# Minibinder variants against a YwqK family antitoxin

The target is a toxin-antitoxin system YwqK family antitoxin from Bacteroidota, or possibly one domain of it.

Target sequence: MKLRYLTLFFALSLTCSCFAQDRFLESDVVMDHDTMFLKKEMHKITAIVYNKHGDIGYFKNGLREGLHKEWFRNGNLKDEINFKNGLKHGEFRYWDDKGQLLKEGHYVNDSLDGFIKEWYHNGNIKLEVHYKNGKMHGLRTEWYKSGHKWSEQQMENGYVISGKHFYNDGTEITHGNFFKH

Starting binder: MTKEEREQVKAIFAALLVIRGQLKDLDDKFPDGSPEDQELIKAENSTVHAIFIAFEMVMQIKREE

Modelled complex:
């Protein structure tokens, strides 16, 4: 057997070992503050935790890492949240128990950052807003349940600095039409 | 207006937005066209003018500051 085949076999063996993951049932682990432990020995886990609905997510030294999921009792996906070093970091999504997307957005180290979108249970858009350092910043748009726009506001450091408001027929509210509408 | 009165106007505007948001969240729990949905839409619509007035007062305060 040539030395190259032995080297390739060793490399493949190392690759297979790198993909092996410990897996624990949710009932065998416990969260203490932000850290996940194996109940029996109270050791921090480096593993995937799962339940009857699927994989909850990966833990590294007890801290959430990557995409984590939660389900409704009926088995429909309830939420997806990305983590880094135990902190919310990256995209997140929330659904109702019928599979309608209700909310999506982005975190940076547990703070809202970037876009946030929300929907009514009927599927119409409810809210679009941007966050910077955990505070509303930039354009904020709200809609009526009917799908018509209610407001457009400019936000800075969590405060409104300008805006427009609309009736449910799409007419902008003004001093000129305020008393007539 | 005094500084205290200006802060109160800003607080009222923020509170009206919270109340409207809660009405919208509650209304979203009921089917479109249900009796509860119809009554909550009326309640939501009744806040629109109050919010517009409070917003205009906040903008006037900011122009004077």
């Amino acid at each position: 057997m040539k030395l190259r085949y032995l080297t390739l076999f060793f490399a493949l063996s190392l690759t297979c070992s790198c993909f092996a993951q410990d897996r624990f049932l949710e009932s065998d682990v416990v969260m203490d503050h932000d850290t996940m432990f194996l109940k029996k020995e109270m050791h921090k886990i480096t593993a995937i935790v799962y339940n009857k609905h699927g994989d909850i997510g990966y833990f590294k030294n007890g801290l959430r890492e990557g995409l984590h999921k939660e389900w409704f009792r009926n088995g429909n996906l309830k939420d997806e949240i990305n983590f880094k070093n135990g902190l919310k970091h990256g995209e997140f999504r929330y659904w109702d128990d019928k599979g309608q997307l209700l909310k999506e957005g982005h975190y940076v180290n547990d703070s809202l950052d970037g876009f946030i979108k929300e929907w009514y249970h009927n599927g119409n858009i409810k809210l679009e807003v941007h966050y910077k350092n955990g505070k509303m910043h930039g354009l904020r748009t709200e809609w009526y349940k009917s799908g018509h726009k209610w407001s457009e506001q400019q936000m800075e450091n969590g405060y409104v600095i300008s805006g427009k408001h609309f009736y449910n027929d799409g007419t902008e509210i003004t001093h000129g039409n305020f008393f007539k509408h | 207006m005094t500084k205290e009165e200006r802060e109160q106007v800003k607080a009222i505007f923020a509170a009206l937005l919270v109340i409207r948001g809660q009405l919208k969240d509650l209304d979203d729990k009921f089917p479109d066209g249900s009796p509860e949905d119809q009554e909550l839409i009326k309640a939501e619509n009744s806040t629109v003018h109050a919010i517009f007035i409070a917003f205009e007062m906040v903008m006037q305060i900011k122009r004077e500051e």

All structures and binding effects described here are predicted by computation, not measured in a laboratory.

## Trial 1: N to Q at position 45, I to V at position 53

These helix 2 edits leave predicted binding unchanged from the starting binder, the initial baseline. Binder N45 only grazes target Y144, whereas the longer Q45 hydrogen-bonds to the backbone of target N168. Valine preserves isoleucine's packing against target F178. Neither edit is kept.

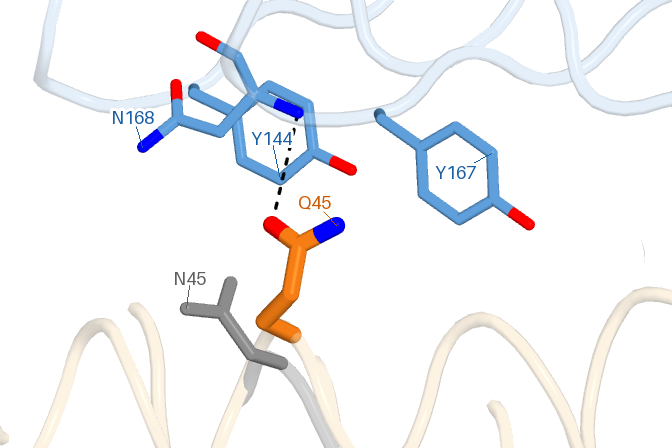
N to Q at position 45, with the old side chain gray, the new one orange, and target Y144, Y167 and N168 blue. Only one of the repeated predictions is pictured each time, with dashes for its possible hydrogen bonds; some don't hold up in repeat predictions, and the text doesn't count them.

## Trial 2: F to T at position 55, M to Y at position 59

The calculation disfavors this helix 2 pair. In the baseline, F55 lies across target V160, S162, G163 and H165, and M59 meets target V160 and I161. The variant cannot be placed reliably. Threonine may be too small to replace the ring, but tyrosine could also be responsible.

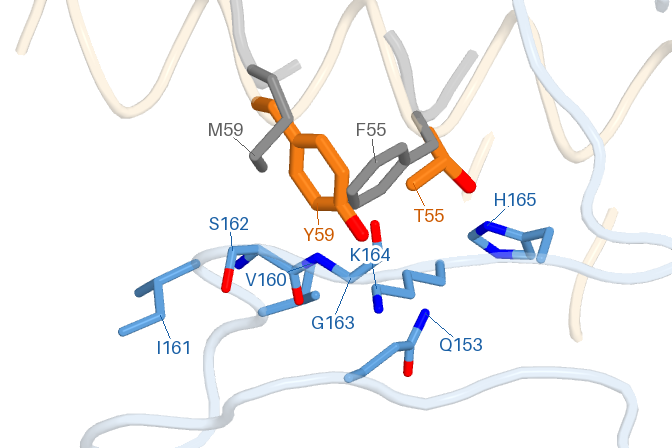
F to T at position 55 and M to Y at position 59, near target V160, I161 and H165.

## Trial 3: D to S at position 28, E to Q at position 56

Together these edits give a predicted loss. Binder D28, in helix 1, rests on target Y120 and H121 and hydrogen-bonds to the latter's backbone, while E56, in helix 2, skims target H175. Each edit removes a negative charge, but without a dependable model of the complex the cause stays open.

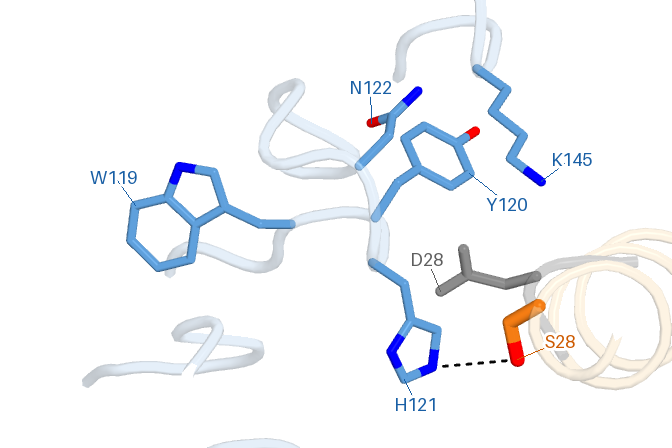
D to S at position 28, near target Y120, H121 and K145.

## Trial 4: F to R at position 52, I to T at position 53

Predicted binding is reduced. On helix 2, baseline F52 covers target I173, T174, H175 and F178, and binder I53 also leans on that last residue. Trading both hydrophobic side chains for charged or polar ones may disrupt this packing, although the variant's position is too uncertain to tell.

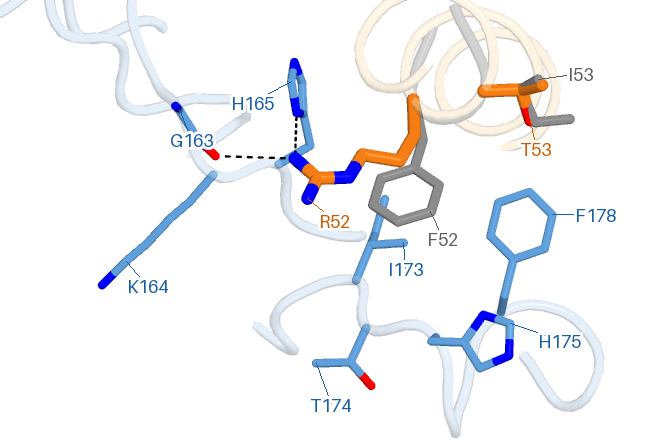
F to R at position 52 and I to T at position 53, near target I173, H175 and F178.

## Trial 5: D to G at position 32, F to L at position 52

This pair is predicted to be harmful. In the binder's loop, D32 hydrogen-bonds to target N122 and forms a salt bridge with target K145. Glycine has no side chain to offer them, and leucine replaces the ring lying against target I173 and H175. No trustworthy bound structure emerges, and neither edit can be blamed alone.

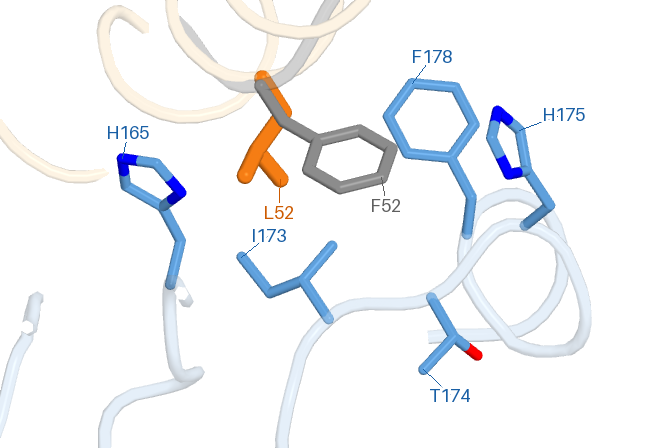
F to L at position 52, overlaid on the baseline pose near target I173, H175 and F178.

## Trial 6: K to F at position 62

The edit is predicted to be harmless but is not kept. Near the end of helix 2, lysine and phenylalanine both just brush target V160, so the ring apparently finds little to bury against.

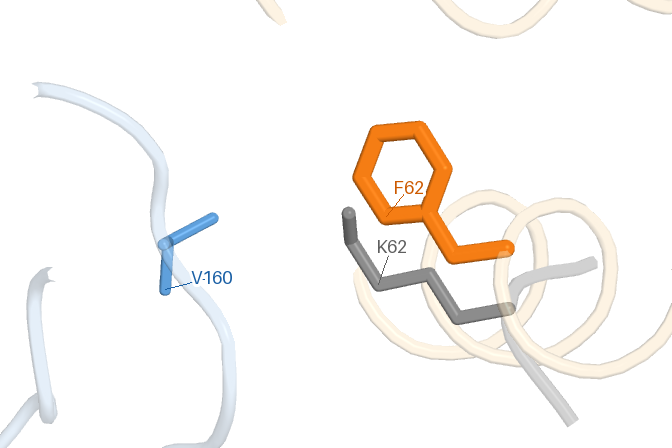
K to F at position 62, near target V160.

## Trial 7: K to L at position 24

This edit gives a predicted gain and enters the baseline. On helix 1, K24 touches target Y120 and forms a salt bridge with target E142, whereas L24 packs against target Y144. Elsewhere, binder D28 adds a hydrogen bond to target H121, and binder I41 and E44 reach target N168 and Y144, respectively. Hydrophobic packing seems to suit this aromatic patch better than a charge pair.

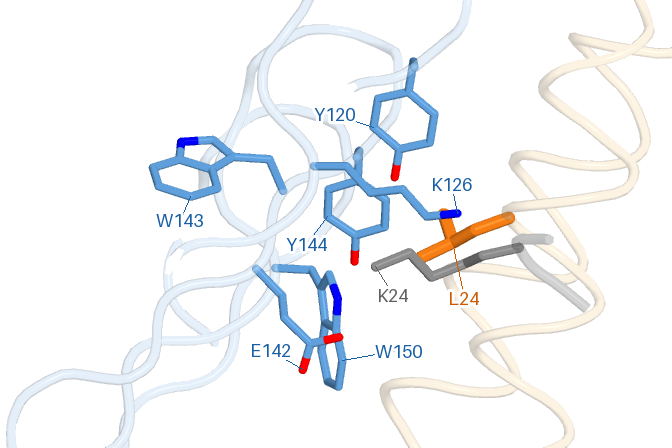
K to L at position 24, near target Y120, E142, Y144 and W150.

## Trial 8: F to W at position 52, E to K at position 56

Predicted binding is unchanged, and so is the baseline. The larger W52 retains phenylalanine's partners and adds target H165, while K56 loses glutamate's contact with target H175. The effects may be small or may cancel.

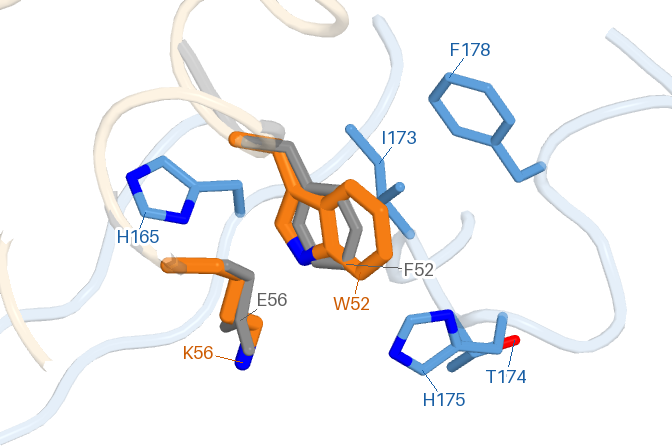
F to W at position 52 and E to K at position 56, near target H165 and H175.

## Trial 9: D to E at position 28

Lengthening this side chain is predicted to impair binding. E28 still meets target Y120 and H121 and bonds to the H121 backbone, but lacks aspartate's additional hydrogen bond to that histidine. Binder F30 and D32 also lose hydrogen bonds to target K145 and N122, respectively. The extra methylene may displace the neighboring loop, outweighing new packing elsewhere.

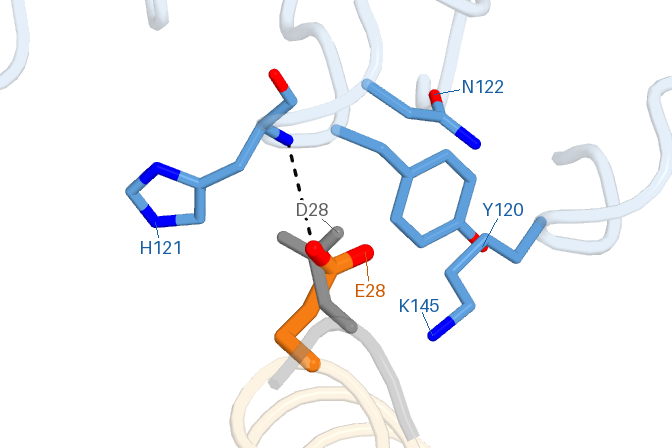
D to E at position 28, near target Y120, H121, N122 and K145.

## Trial 10: L to F at position 17, H to N at position 49

The calculation is indifferent to this pair, which is set aside. On helix 1, F17 reaches target W150 and Q153, where leucine hardly meets W150. On helix 2, N49 keeps histidine's hydrogen bond to target Y167 but loses target F178, so added packing at one site may offset its loss at the other.

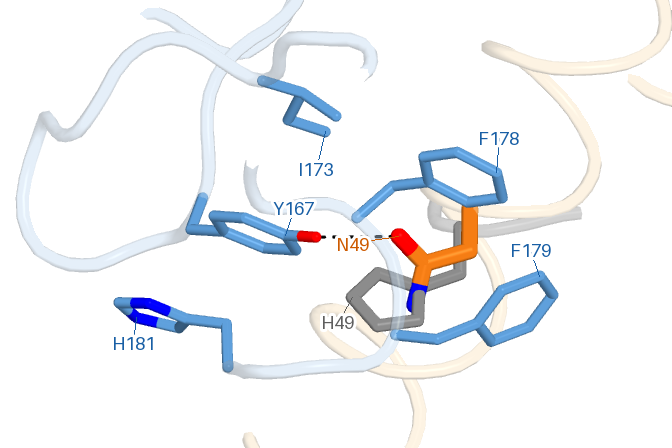
H to N at position 49, near target Y167 and F178.

## Trial 11: H to M at position 49, I to N at position 51

There is no predicted gain or loss, and the baseline stands. M49 still lies against target Y167 and F178 but gives up the hydrogen bond to Y167. The polar N51, also in helix 2, loses most of isoleucine's contact with target W150. Neither interaction appears essential here.

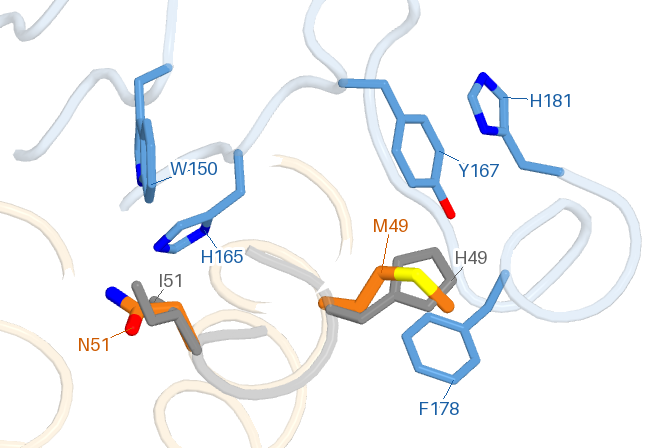
H to M at position 49 and I to N at position 51, near target W150 and Y167.

## Trial 12: F to Y at position 13, F to S at position 52

Predicted binding is improved, and both edits are carried forward. Baseline F13, in helix 1, has no stable partner, while Y13, with its added hydroxyl, hydrogen-bonds to target Q153. S52 gives up the ring's packing on target T174 and F178, but fits against target H165 and I173 and hydrogen-bonds to target H175. Binder V48 and I51 also reach target H165, perhaps because serine leaves room. Either edit could account for the gain.

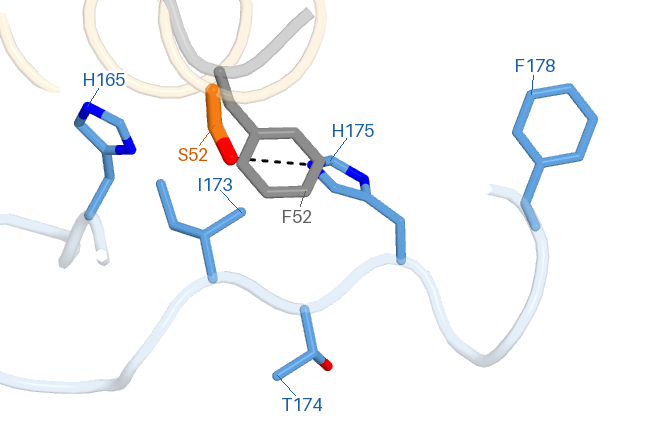
F to S at position 52, near target H165, I173 and H175.

## Trial 13: G to D at position 33

This loop edit is predicted to be neutral and is not retained. Neither residue makes lasting contact with the target, so the new charge presumably has nothing to pair with.

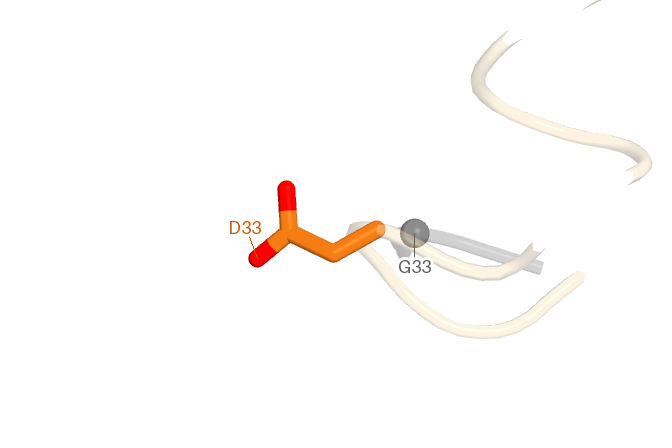
G to D at position 33, with no target residue close enough to draw.

## Trial 14: L to K at position 17

Predicted binding holds level, leaving the baseline in place. Lysine loses leucine's faint contact with target W150. Elsewhere, the salt bridge from binder D25 to target K126 disappears and one from binder D28 to target K145 forms, possibly compensating.

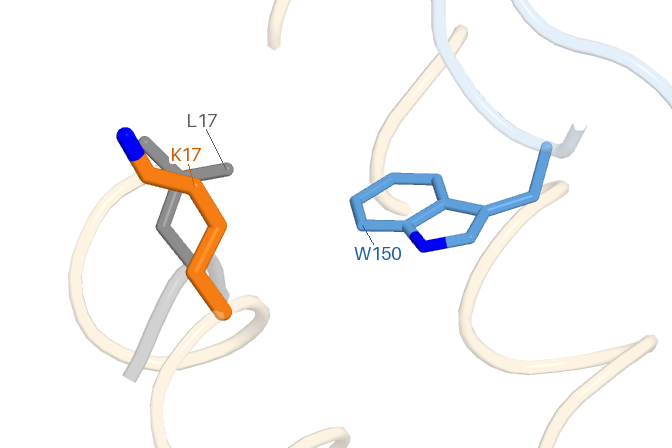
L to K at position 17, near target W150.

## Trial 15: N to H at position 45

Histidine is disfavored by the calculation. In the current baseline, N45 rests on target Y167 and hydrogen-bonds to the backbone of target N168. H45 touches target Y144 and N168 without that bond, and some helix 1 contacts also lapse. Since the tolerated glutamine of trial 1 makes the bond too, an amide seems to suit this site.

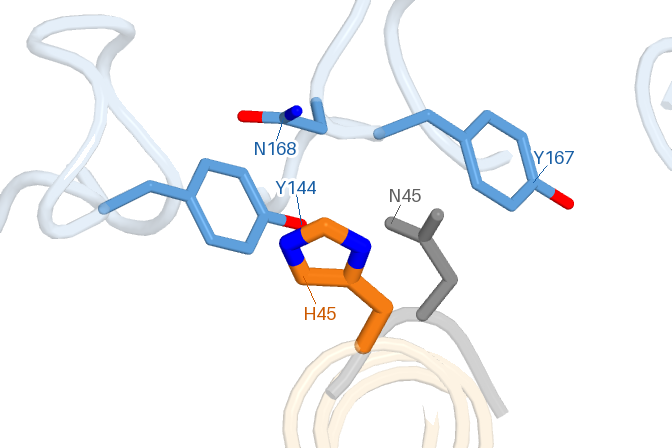
N to H at position 45, near target Y144, Y167 and N168.

## Trial 16: D to S at position 28, R to H at position 63

These edits are predicted to be harmless, and neither is adopted. S28 loses aspartate's hold on target Y120 and H121, and H63, late in helix 2, loses arginine's glancing contact with target F179 and H181. The contacts do not explain why this is tolerated. The loss in trial 3 may therefore reflect its other edit or its earlier baseline.

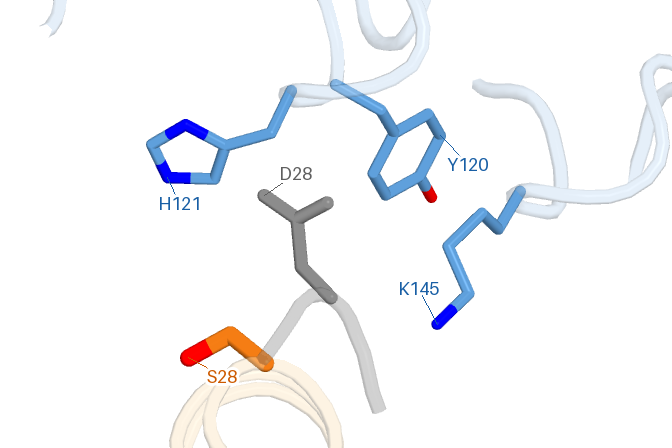
D to S at position 28, near target Y120, H121 and K145.

## Trial 17: F to M at position 30, E to D at position 56

With predicted binding unchanged, the baseline stays. Loop position 30 hydrogen-bonds to target K145 through its own backbone, which methionine can do equally well. The shorter D56 trades packing on target F179 for packing and a hydrogen bond with target H175, apparently an even exchange.

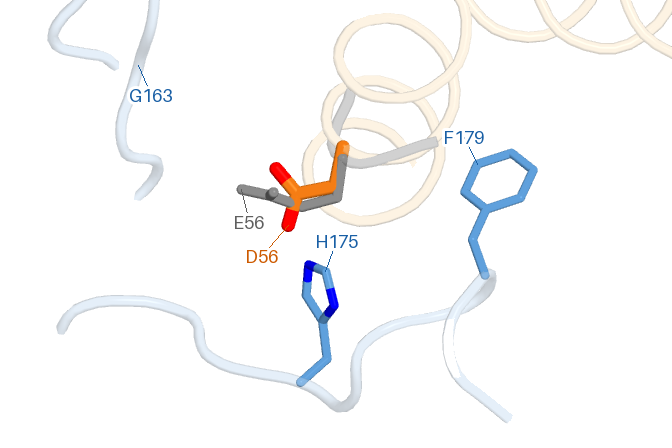
E to D at position 56, near target H175 and F179.

## Trial 18: R to M at position 20, F to K at position 30

The pair brings a large predicted gain and joins the baseline. On helix 1, R20 packs against target W150 and forms a salt bridge with target E142. M20 drops the bridge and lies against both target Y144 and W150, while binder L24 regains contact with target Y144. K30 keeps the backbone hydrogen bond to target K145. The contacts suggest better hydrophobic cover of the aromatic patch, as in trial 7, but neither edit is tested alone.

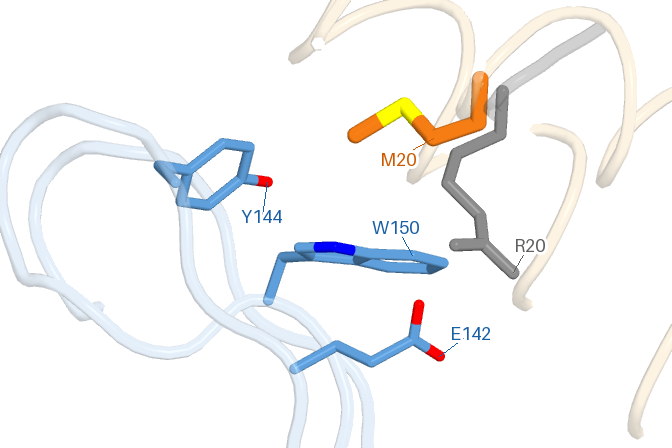
R to M at position 20, near target E142, Y144 and W150.

## The resulting design

The best design is that of trial 18, which carries Y13, M20, L24, K30 and S52. Its predicted binding is greatly improved over the start, and its interface is modelled with confidence.

Final binder: MTKEEREQVKAIYAALLVIMGQLLDLDDKKPDGSPEDQELIKAENSTVHAISIAFEMVMQIKREE

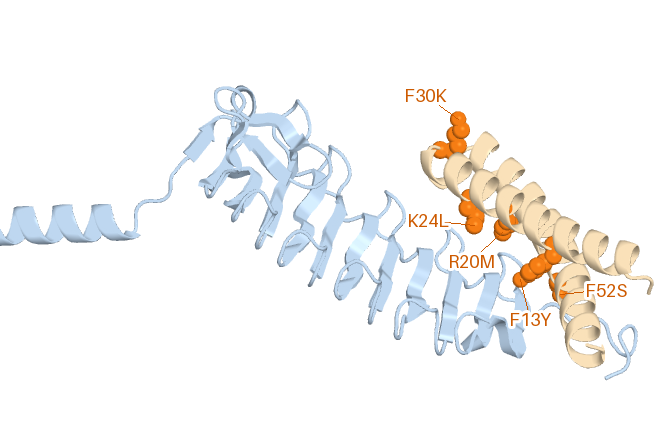
The whole final complex, with the target pale blue, the binder pale orange, and side chains that differ from the start as orange spheres.

## What this target wants from a binder

The predictions favor hydrophobic side chains at binder positions 20 and 24, covering target Y144 and W150, over basic ones that pair with target E142. Around the loop, the favored design is acidic: binder D25 pairs with target K126, and binder D27, D32 and D37 with target K145.

Along helix 2, the calculation favors an amide at position 45 that reaches the backbone of target N168. Binder V48, I51, F55 and M59 supply nonpolar packing across a surface that includes target W150, V160, I161 and H165. Serine at 52 and tyrosine at 13 are favored as a pair, hydrogen-bonding to target H175 and Q153, respectively. The substitutions tried at binder positions 17, 33, 49, 62 and 63 make little predicted difference.

The single edits to avoid, by these predictions, are glutamate at 28 and histidine at 45. Binder T55 with Y59, R52 with T53, G32 with L52, and S28 with Q56 are also disfavored, though only as pairs on the starting binder.